Q: What are the target and the starting binder?

A: The target is a tetratricopeptide repeat protein from Limnohabitans sp., possibly just one domain of it: MAQAESVISLAKAWALANRGEVAAATEMCDTLIRHQPLDADVRYLYAVLLLASGLTDKARETLRHVLYLDPQFAVAYAMLMDVEMCAHDADAALKACKQGLKALSTQPDNQPVPYFKATTFQEFRLHLQQQIDSLSQERHMHDR

The starting minibinder is: QKKDLKLPILLLKQMIRSVRSSGGRHYVDAIRFFIQHIRRMVENDDDVDEEDAEEVEELADELEELIA

Modelled complex:
Amino acid sequence: MAQAESVISLAKAWALANRGEVAAATEMCDTLIRHQPLDADVRYLYAVLLLASGLTDKARETLRHVLYLDPQFAVAYAMLMDVEMCAHDADAALKACKQGLKALSTQPDNQPVPYFKATTFQEFRLHLQQQIDSLSQERHMHDR
Amino acid sequence: QKKDLKLPILLLKQMIRSVRSSGGRHYVDAIRFFIQHIRRMVENDDDVDEEDAEEVEELADELEELIA
């Protein structure tokens, strides 16, 4: 990490992204994924960059991969839900909410959600439940 | 030294575009939750770029108005 190769790191990729250098951050994520293919945090940043670029279908696939690698990656459930709602796929959005609520049931109420540190797990689970309730009502009002 | 917020800004802009193109009614609560989070993040971090923080607040206001 402190060697010449430390120029490429997840922290540096986030810094590029936060400066708005989306192409450079995406390229760095691609390199990191080749070197660290099981790292859910790298794939999460990649998904966020895809969303910022409007590449929603690829972001959806990437978010699903994040959750395969780490089923307790809380923010990925919220982002996947948002993506599915934008695609008007209420069934997929509802599935994401239910999976997230179940997977996060063991997280301590007062701990901050990683990448959403202004929000506790209690608040996050409440949000997921509220979305489940809303999506269930909307589905009953619309034909498939 | 100051933290840039360009990524949150790009995400807010994308969300505004999505709402304008789709109406967005059935995901209003999800959008409000995201706005609340972004505002708390900016308020809780004294080291963020001031111009970026102002742009975040402007975009958050615009998005809230679109979903009102």

Every structure and outcome here is computed, and no affinity is measured.

Q: Where does the binder sit?

A: Its first helix and the preceding loop lie against the target's Trp14, Ala17 to Gly20, Val48, Leu51 and Ala52. Its second helix runs from the target's Met81, Met85 and Cys86 to a region formed by Phe116, Ala118, Thr119, Glu123, Phe124 and His127.

Q: Suppose the binder's Asp29 to His and Asn44 to Met were present. Would it become a poorer binder?

A: Yes, a poorer one is predicted. Both are in the second helix, where Asp29 only grazes the target's His127 and Gln131 and Asn44 makes no lasting contact. The variant has no reliable pose, so contacts cannot explain the loss or assign it to either mutation.

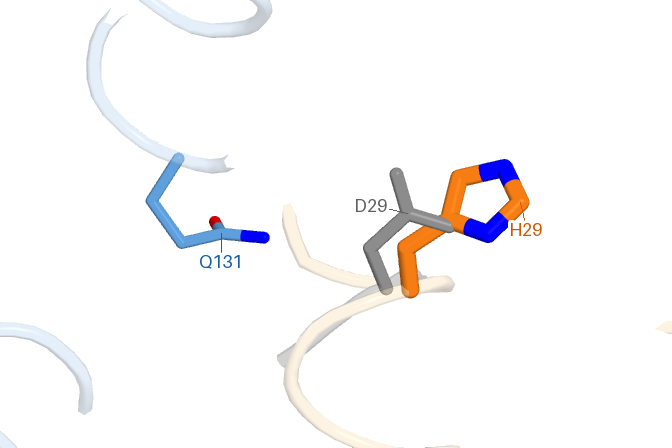
Asp29 to His, overlaid on the earlier pose near Gln131, with the old side chain gray, the new one orange and target residues blue. Here and below, any dashes link polar atoms that lie close in one sampled model; the text follows the consensus of the predictions, so the two can differ.

Q: Assume His37 to Asn were introduced in the second helix. Is binding predicted to drop?

A: No, it's predicted to rise. His37 rests against the target's Phe116. Asn keeps that contact and adds a hydrogen bond to the target's Thr119, while the binder's Phe34 also reaches Phe116. A compact amide seems to suit the polar groups of this target loop. This design becomes the current lead.

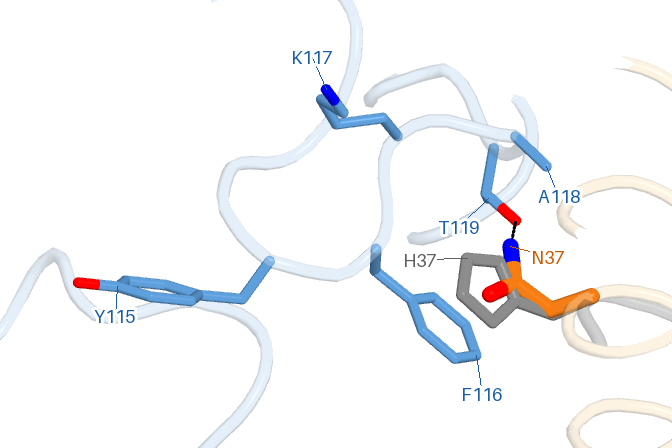
His37 to Asn beside target residues Tyr115 to Thr119.

Q: Should Phe33 to Lys, a turn earlier, be considered a gain-of-binding variant?

A: No, it loses a great deal of predicted binding. Phe33 nestles among the target's Phe116, Thr119, Phe124 and His127, and with Lys no dependable pose emerges. A flexible, charged side chain is probably a poor substitute for a ring in such aromatic surroundings.

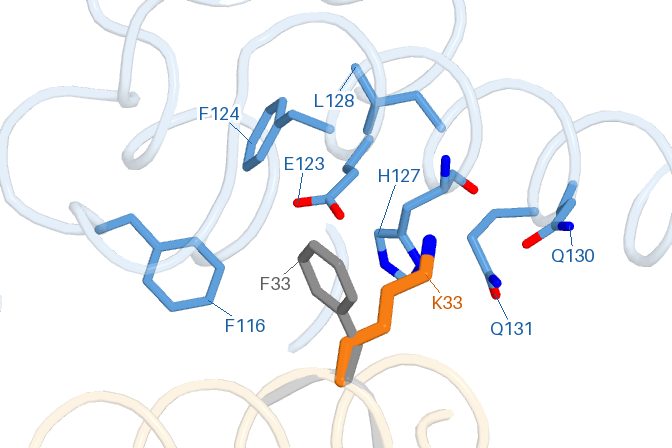
Phe33 to Lys, overlaid on the earlier pose among the target's Phe116, Phe124 and His127.

Q: Would Lys6 to Val, in the first helix, be considered an affinity-maturing change?

A: No, it sharply erodes predicted affinity. Lys6 lies along the target's Asn18, Arg19 and Gly20, with a backbone-to-backbone hydrogen bond to Asn18. The Val design has no trustworthy pose. Short and branched, Val may cover less of this surface or disturb the start of the helix.

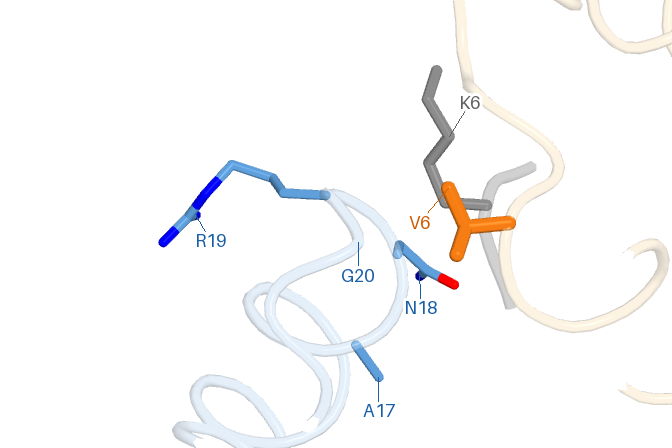
Lys6 to Val next to target residues Ala17 to Gly20.

Q: Suppose the neighbouring loop carried Leu5 to Gln. Would binding suffer?

A: Yes, it is predicted to be much poorer, and the pose becomes uncertain. Leu5 only brushes the target's Asn18, which hardly explains so large an effect.

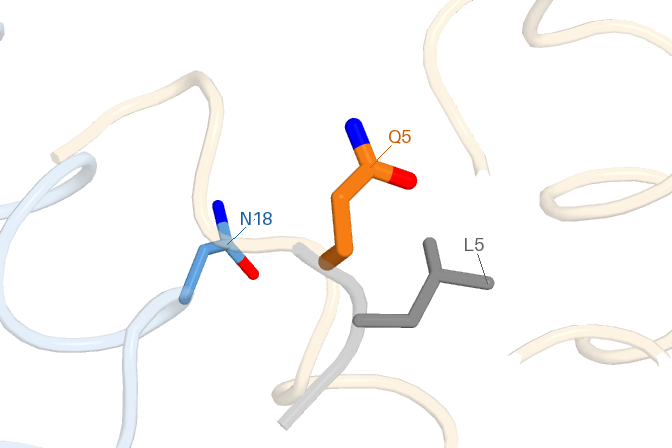
Leu5 to Gln, overlaid on the earlier pose near the target's Asn18.

Q: Assume Ala30 to Ser were introduced in the second helix. Is binding predicted to drop?

A: No, it's predicted to rise greatly. Ala30 sits against the target's Met81, whereas Ser hydrogen-bonds to the target's Asp82. The hydroxyl likely gives that carboxylate a partner while adding little bulk. Although the binder's Phe34 loses contact with Phe116, this becomes the current lead.

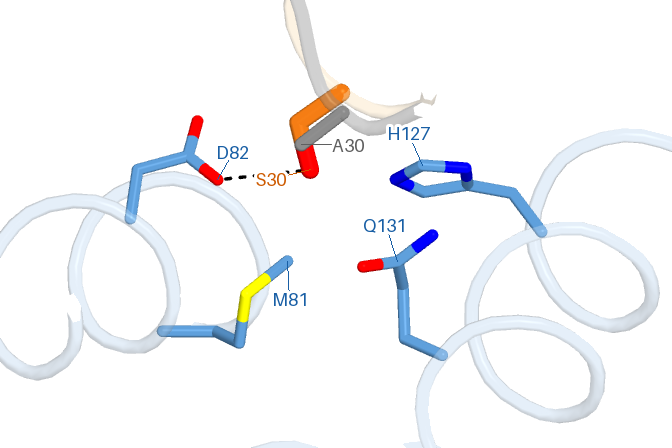
Ala30 to Ser near the target's Met81 and Asp82.

Q: Should Met41 to Glu, further along that helix, count as a gain-of-binding variant?

A: No, the predicted effect is neutral. Met41 skims the target's Ala118, and Glu instead hydrogen-bonds to the backbone of Lys117. Meanwhile the binder's His26 loses the target's Met85, so gain and loss may cancel. The current lead stays.

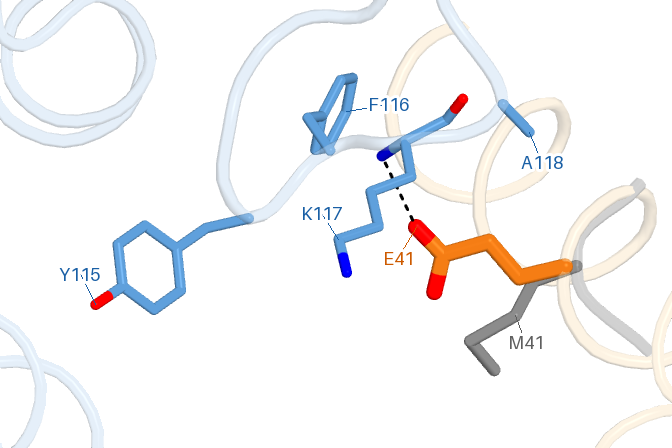
Met41 to Glu beside the target's Lys117 and Ala118.

Q: With Ser30 now in place, would Leu5 to Gln be an affinity-maturing change?

A: No, it erodes predicted affinity, though less than before. Gln grazes the target's Asn18 just as Leu does. Elsewhere, the binder's Ser30 and Phe34 pick up the target's Met81 and Phe116, but its Arg40 loses a salt bridge to Glu123. Leu5 may matter indirectly, perhaps by steadying the binder's loop.

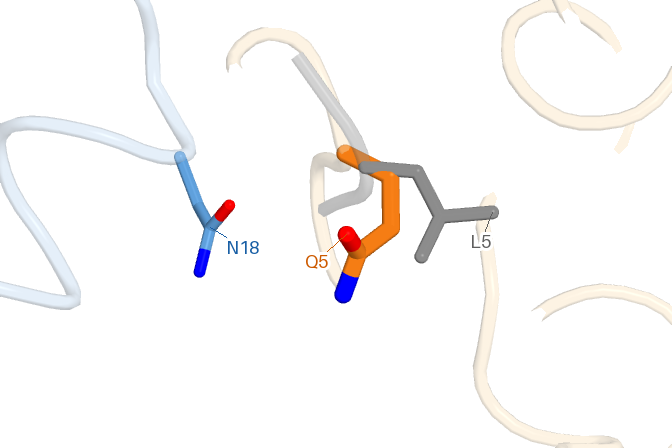
Leu5 to Gln near the target's Asn18.

Q: Suppose Ser18 to Lys in the first helix and Tyr27 to Phe in the second were present. Would this be a poorer binder?

A: No, a better one is predicted. Ser18 has no stable contact, while the longer Lys reaches the target's Cys86. Phe27 lies against the target's Met85 and Cys86 as Tyr does, and these nonpolar neighbours may have little use for a hydroxyl. Either mutation could be responsible, and both enter the current lead.

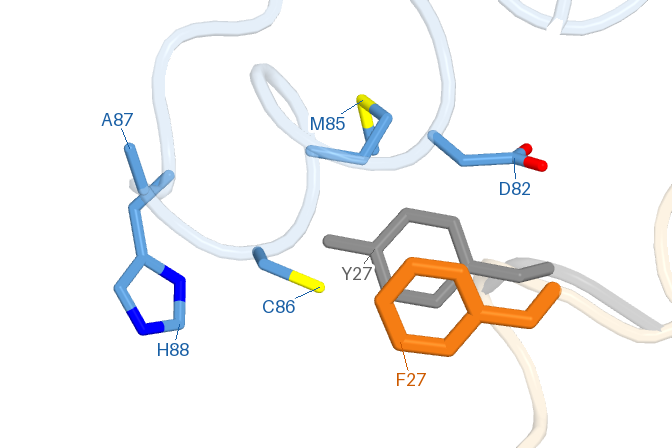
Tyr27 to Phe beside the target's Met85 and Cys86.

Q: Assume Asp4 to Pro, Ser22 to His, His26 to Lys and Met41 to Glu were introduced together. Is binding predicted to drop?

A: No, it's predicted to rise. In the opening loop, Pro4 keeps Asp's contact with the target's Arg19 and adds Asn18. In the first helix, His22 just reaches the target's Cys86 and His88, where Ser makes no lasting contact. In the second, Lys26 still leans on the target's Met85 and now hydrogen-bonds to its backbone and to His88. Glu41 again bonds to the target's Lys117 backbone, and Phe34 regains Phe116.

Lys26's long reach and amino group offer a plausible reason, but the credit cannot be divided, and Glu41 alone is neutral in the earlier design. All four join the current lead.

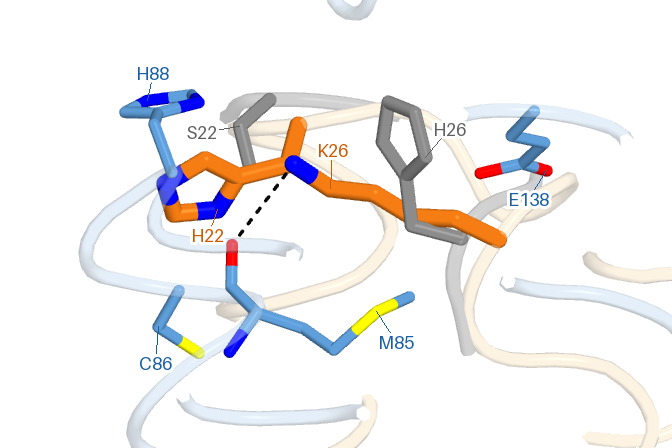
His26 to Lys and Ser22 to His near the target's Met85, Cys86 and His88.

Q: Should Met15 to Tyr with Asp29 to Gly be considered a gain-of-binding variant?

A: No, it loses predicted binding. Met15, in the first helix, has no persistent contact, and Tyr adds a hydrogen bond to the target's Asp82. Gly29 grazes the target's His127 and Gln131 as Asp does. These contacts don't explain the decline. Gly may loosen the second helix, or Tyr may fit awkwardly.

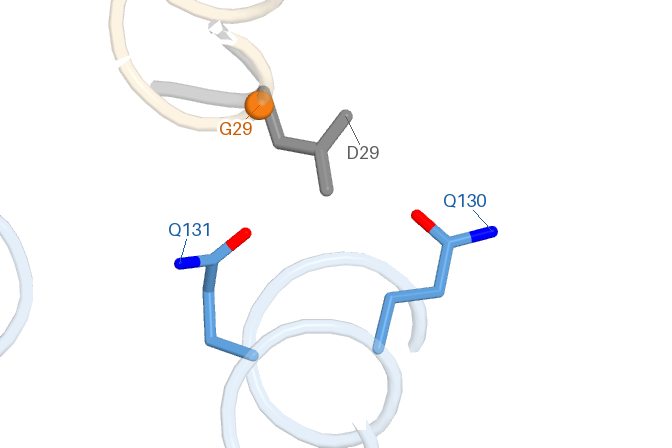
Asp29 to Gly near the target's Gln130 and Gln131.

Q: Would Lys26 to Phe with Ser30 to Lys be considered affinity-maturing?

A: No, predicted affinity erodes severely. Phe26 gives up Lys's hold on the target's Met85 and His88, and merely brushes Glu138. Lys30 replaces Ser's hydrogen bond with a salt bridge to the target's Asp82. In the first helix, Gln14 gains a bond to the target's Leu51 backbone, but Leu7 loses Asn18, and Leu11 loses Val48 and Leu51. The bulkier pair may shift the binder, at a cost the salt bridge cannot repay.

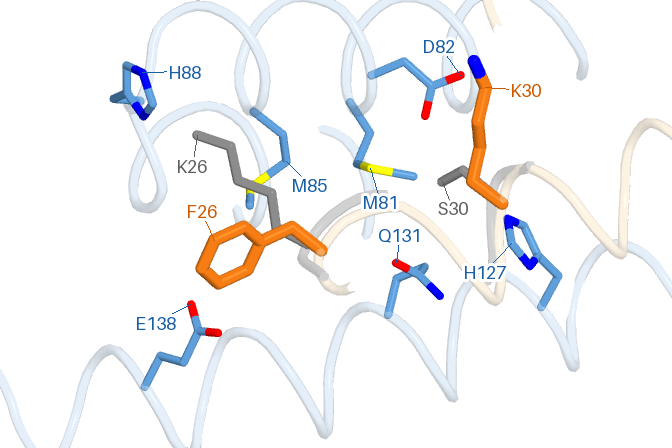
Ser30 to Lys and Lys26 to Phe near the target's Asp82, Met85, His88 and Glu138.

Q: Suppose Asp29 to His were present without its earlier partner. Would the current lead bind more poorly?

A: No, about as well as before, by prediction. His trades faint contacts with the target's His127 and Gln131 for packing against Gln130, while the binder's Lys26 loses its bond to His88. This casts suspicion on Met44 in the earlier pair, although the rest of the binder also differs. Asp29 stays.

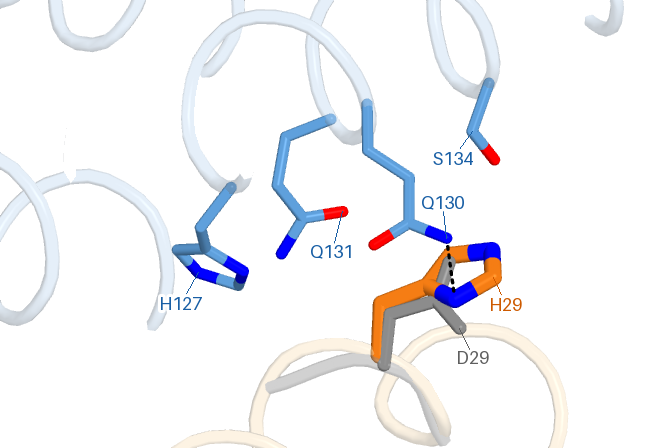
Asp29 to His near the target's His127, Gln130 and Gln131.

Q: Assume Leu5 to Arg, Leu10 to Met, Gln36 to Ser and Asn37 to Ala were introduced. Is binding predicted to drop?

A: Yes, steeply. Arg5, like Leu, grazes the target's Asn18. Met10, in the first helix, swaps faint contacts with the target's Val22 and Ala52 for packing on Ala17, and Ser36 loses Gln's slight touch on Glu123.

In the current lead, Asn37 rests on the target's Phe116 and hydrogen-bonds to Thr119 and the backbone of Ala118 and Thr119. Ala keeps only a glancing contact. New packing by the binder's Phe34 and Glu41 doesn't compensate. Losing Asn37 and Leu5 plausibly contributes, but neither is isolated here.

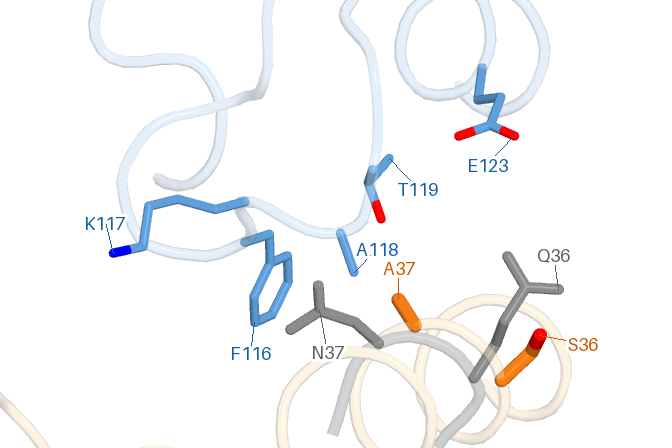
Asn37 to Ala and Gln36 to Ser near the target's Phe116, Ala118, Thr119 and Glu123.

Q: Should Glu57 to Lys with Glu58 to Ala be considered a gain-of-binding variant?

A: No, predicted binding is about level. Both sit in the third helix and make no lasting target contact before or after, which probably explains why the change of charge matters little. Neither is kept.

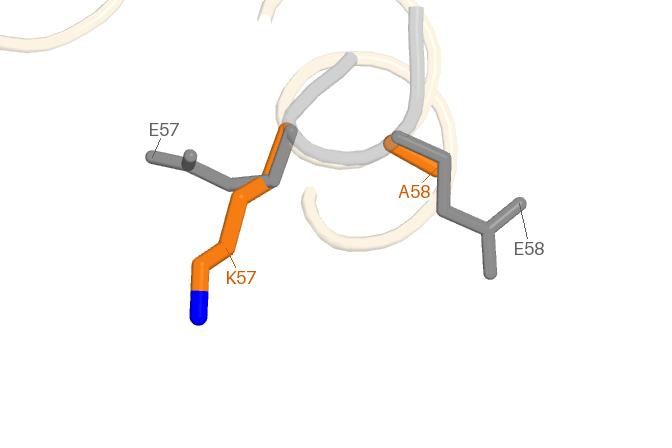
Glu57 to Lys and Glu58 to Ala, with no target residue close enough to draw.

Q: Would Phe27 to Tyr, Asp29 to Ala, Asn37 to Glu and Arg40 to His, all in the second helix, mature affinity?

A: No, they erode predicted affinity. Tyr27 keeps the target's Met85 but loses Cys86, and Ala29 gains a bond from its backbone to Asp82. Glu37 stays on the target's Phe116 and bonds to the Lys117 and Ala118 backbone, but abandons Thr119. His40 still touches the target's Ala118, without Arg's hydrogen bond there or its salt bridge to Glu123.

The binder's His22 and Ser30 gain contacts, while Lys26 and Glu41 lose their hydrogen bonds. The lost polar links may outweigh the new ones, though no single mutation can be blamed.

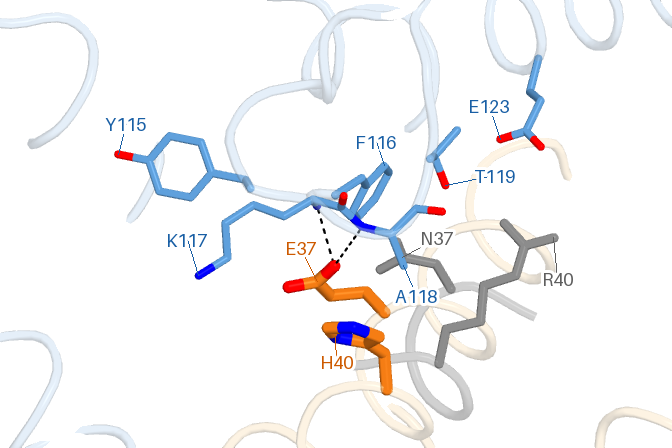
Asn37 to Glu and Arg40 to His near target residues Phe116 to Thr119 and Glu123.

Q: Suppose the binder's own Val48, in the loop after the second helix, were mutated to Tyr. Would binding be poorer?

A: Yes, much poorer in the prediction. Val48 has no regular target contact, and Tyr only skims the target's Asn18. The binder's Phe34 gains the target's Met79, but Pro4 loses Asn18, and Lys6 loses both Gly20 and its backbone bond to Asn18. The large ring may displace the start of the binder.

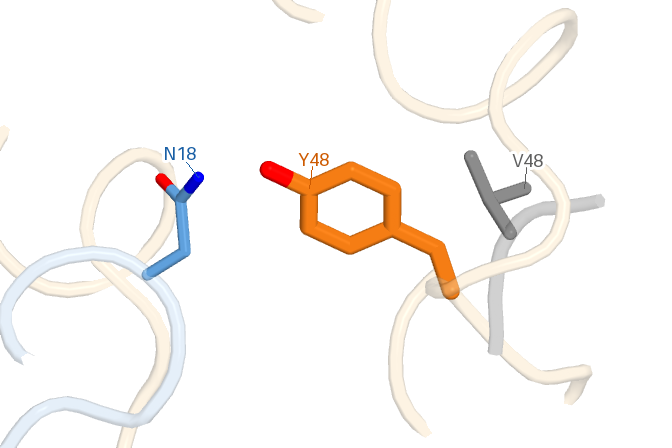
The binder's Val48 to Tyr near the target's Asn18.

Q: Which design is best overall?

A: The one combining Pro4, Lys18, His22, Lys26, Phe27, Ser30, Asn37 and Glu41. It has a confidently modelled interface and is predicted to bind far better than the start: QKKPLKLPILLLKQMIRKVRSHGGRKFVDSIRFFIQNIRREVENDDDVDEEDAEEVEELADELEELIA

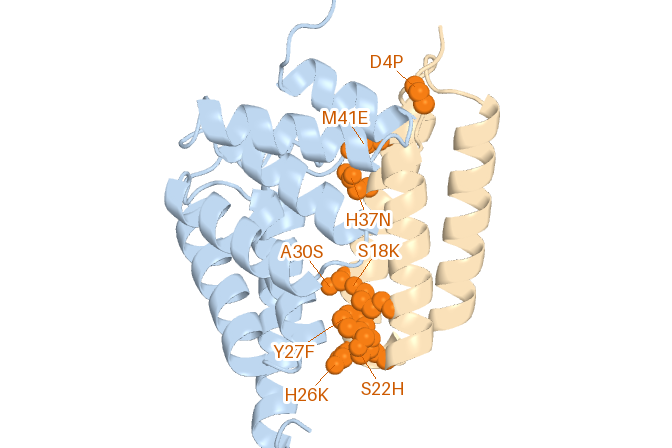
The final complex, with the target pale blue, the binder pale orange and the side chains that differ from the start as orange spheres.

Q: What does this target want from a binder?

A: On the second helix, the predictions favor an aromatic Phe33 among the target's Phe116, Phe124 and His127, flanked by well-placed polar groups. A small hydroxyl at 30 serves the target's Asp82, and a compact amide at 37 serves Ala118 and Thr119. These two give the clearest predicted gains. Long, basic Arg40 and Lys26 reach the target's Glu123 and the Met85 and His88 region, and nonpolar Phe27 covers Met85 and Cys86, though none of these is tested alone.

On the first helix, the models favor Lys6 along the target's Asn18 to Gly20, with nonpolar Leu7 and Leu11 against Trp14, Val48, Leu51 and Ala52.

They disfavor Lys at 33, Val at 6, Gln at 5, Tyr at the binder's 48, and Phe26 combined with Lys30. An extra hydrogen bond or salt bridge does not ensure better predicted binding, and residues that hardly meet the target can still matter.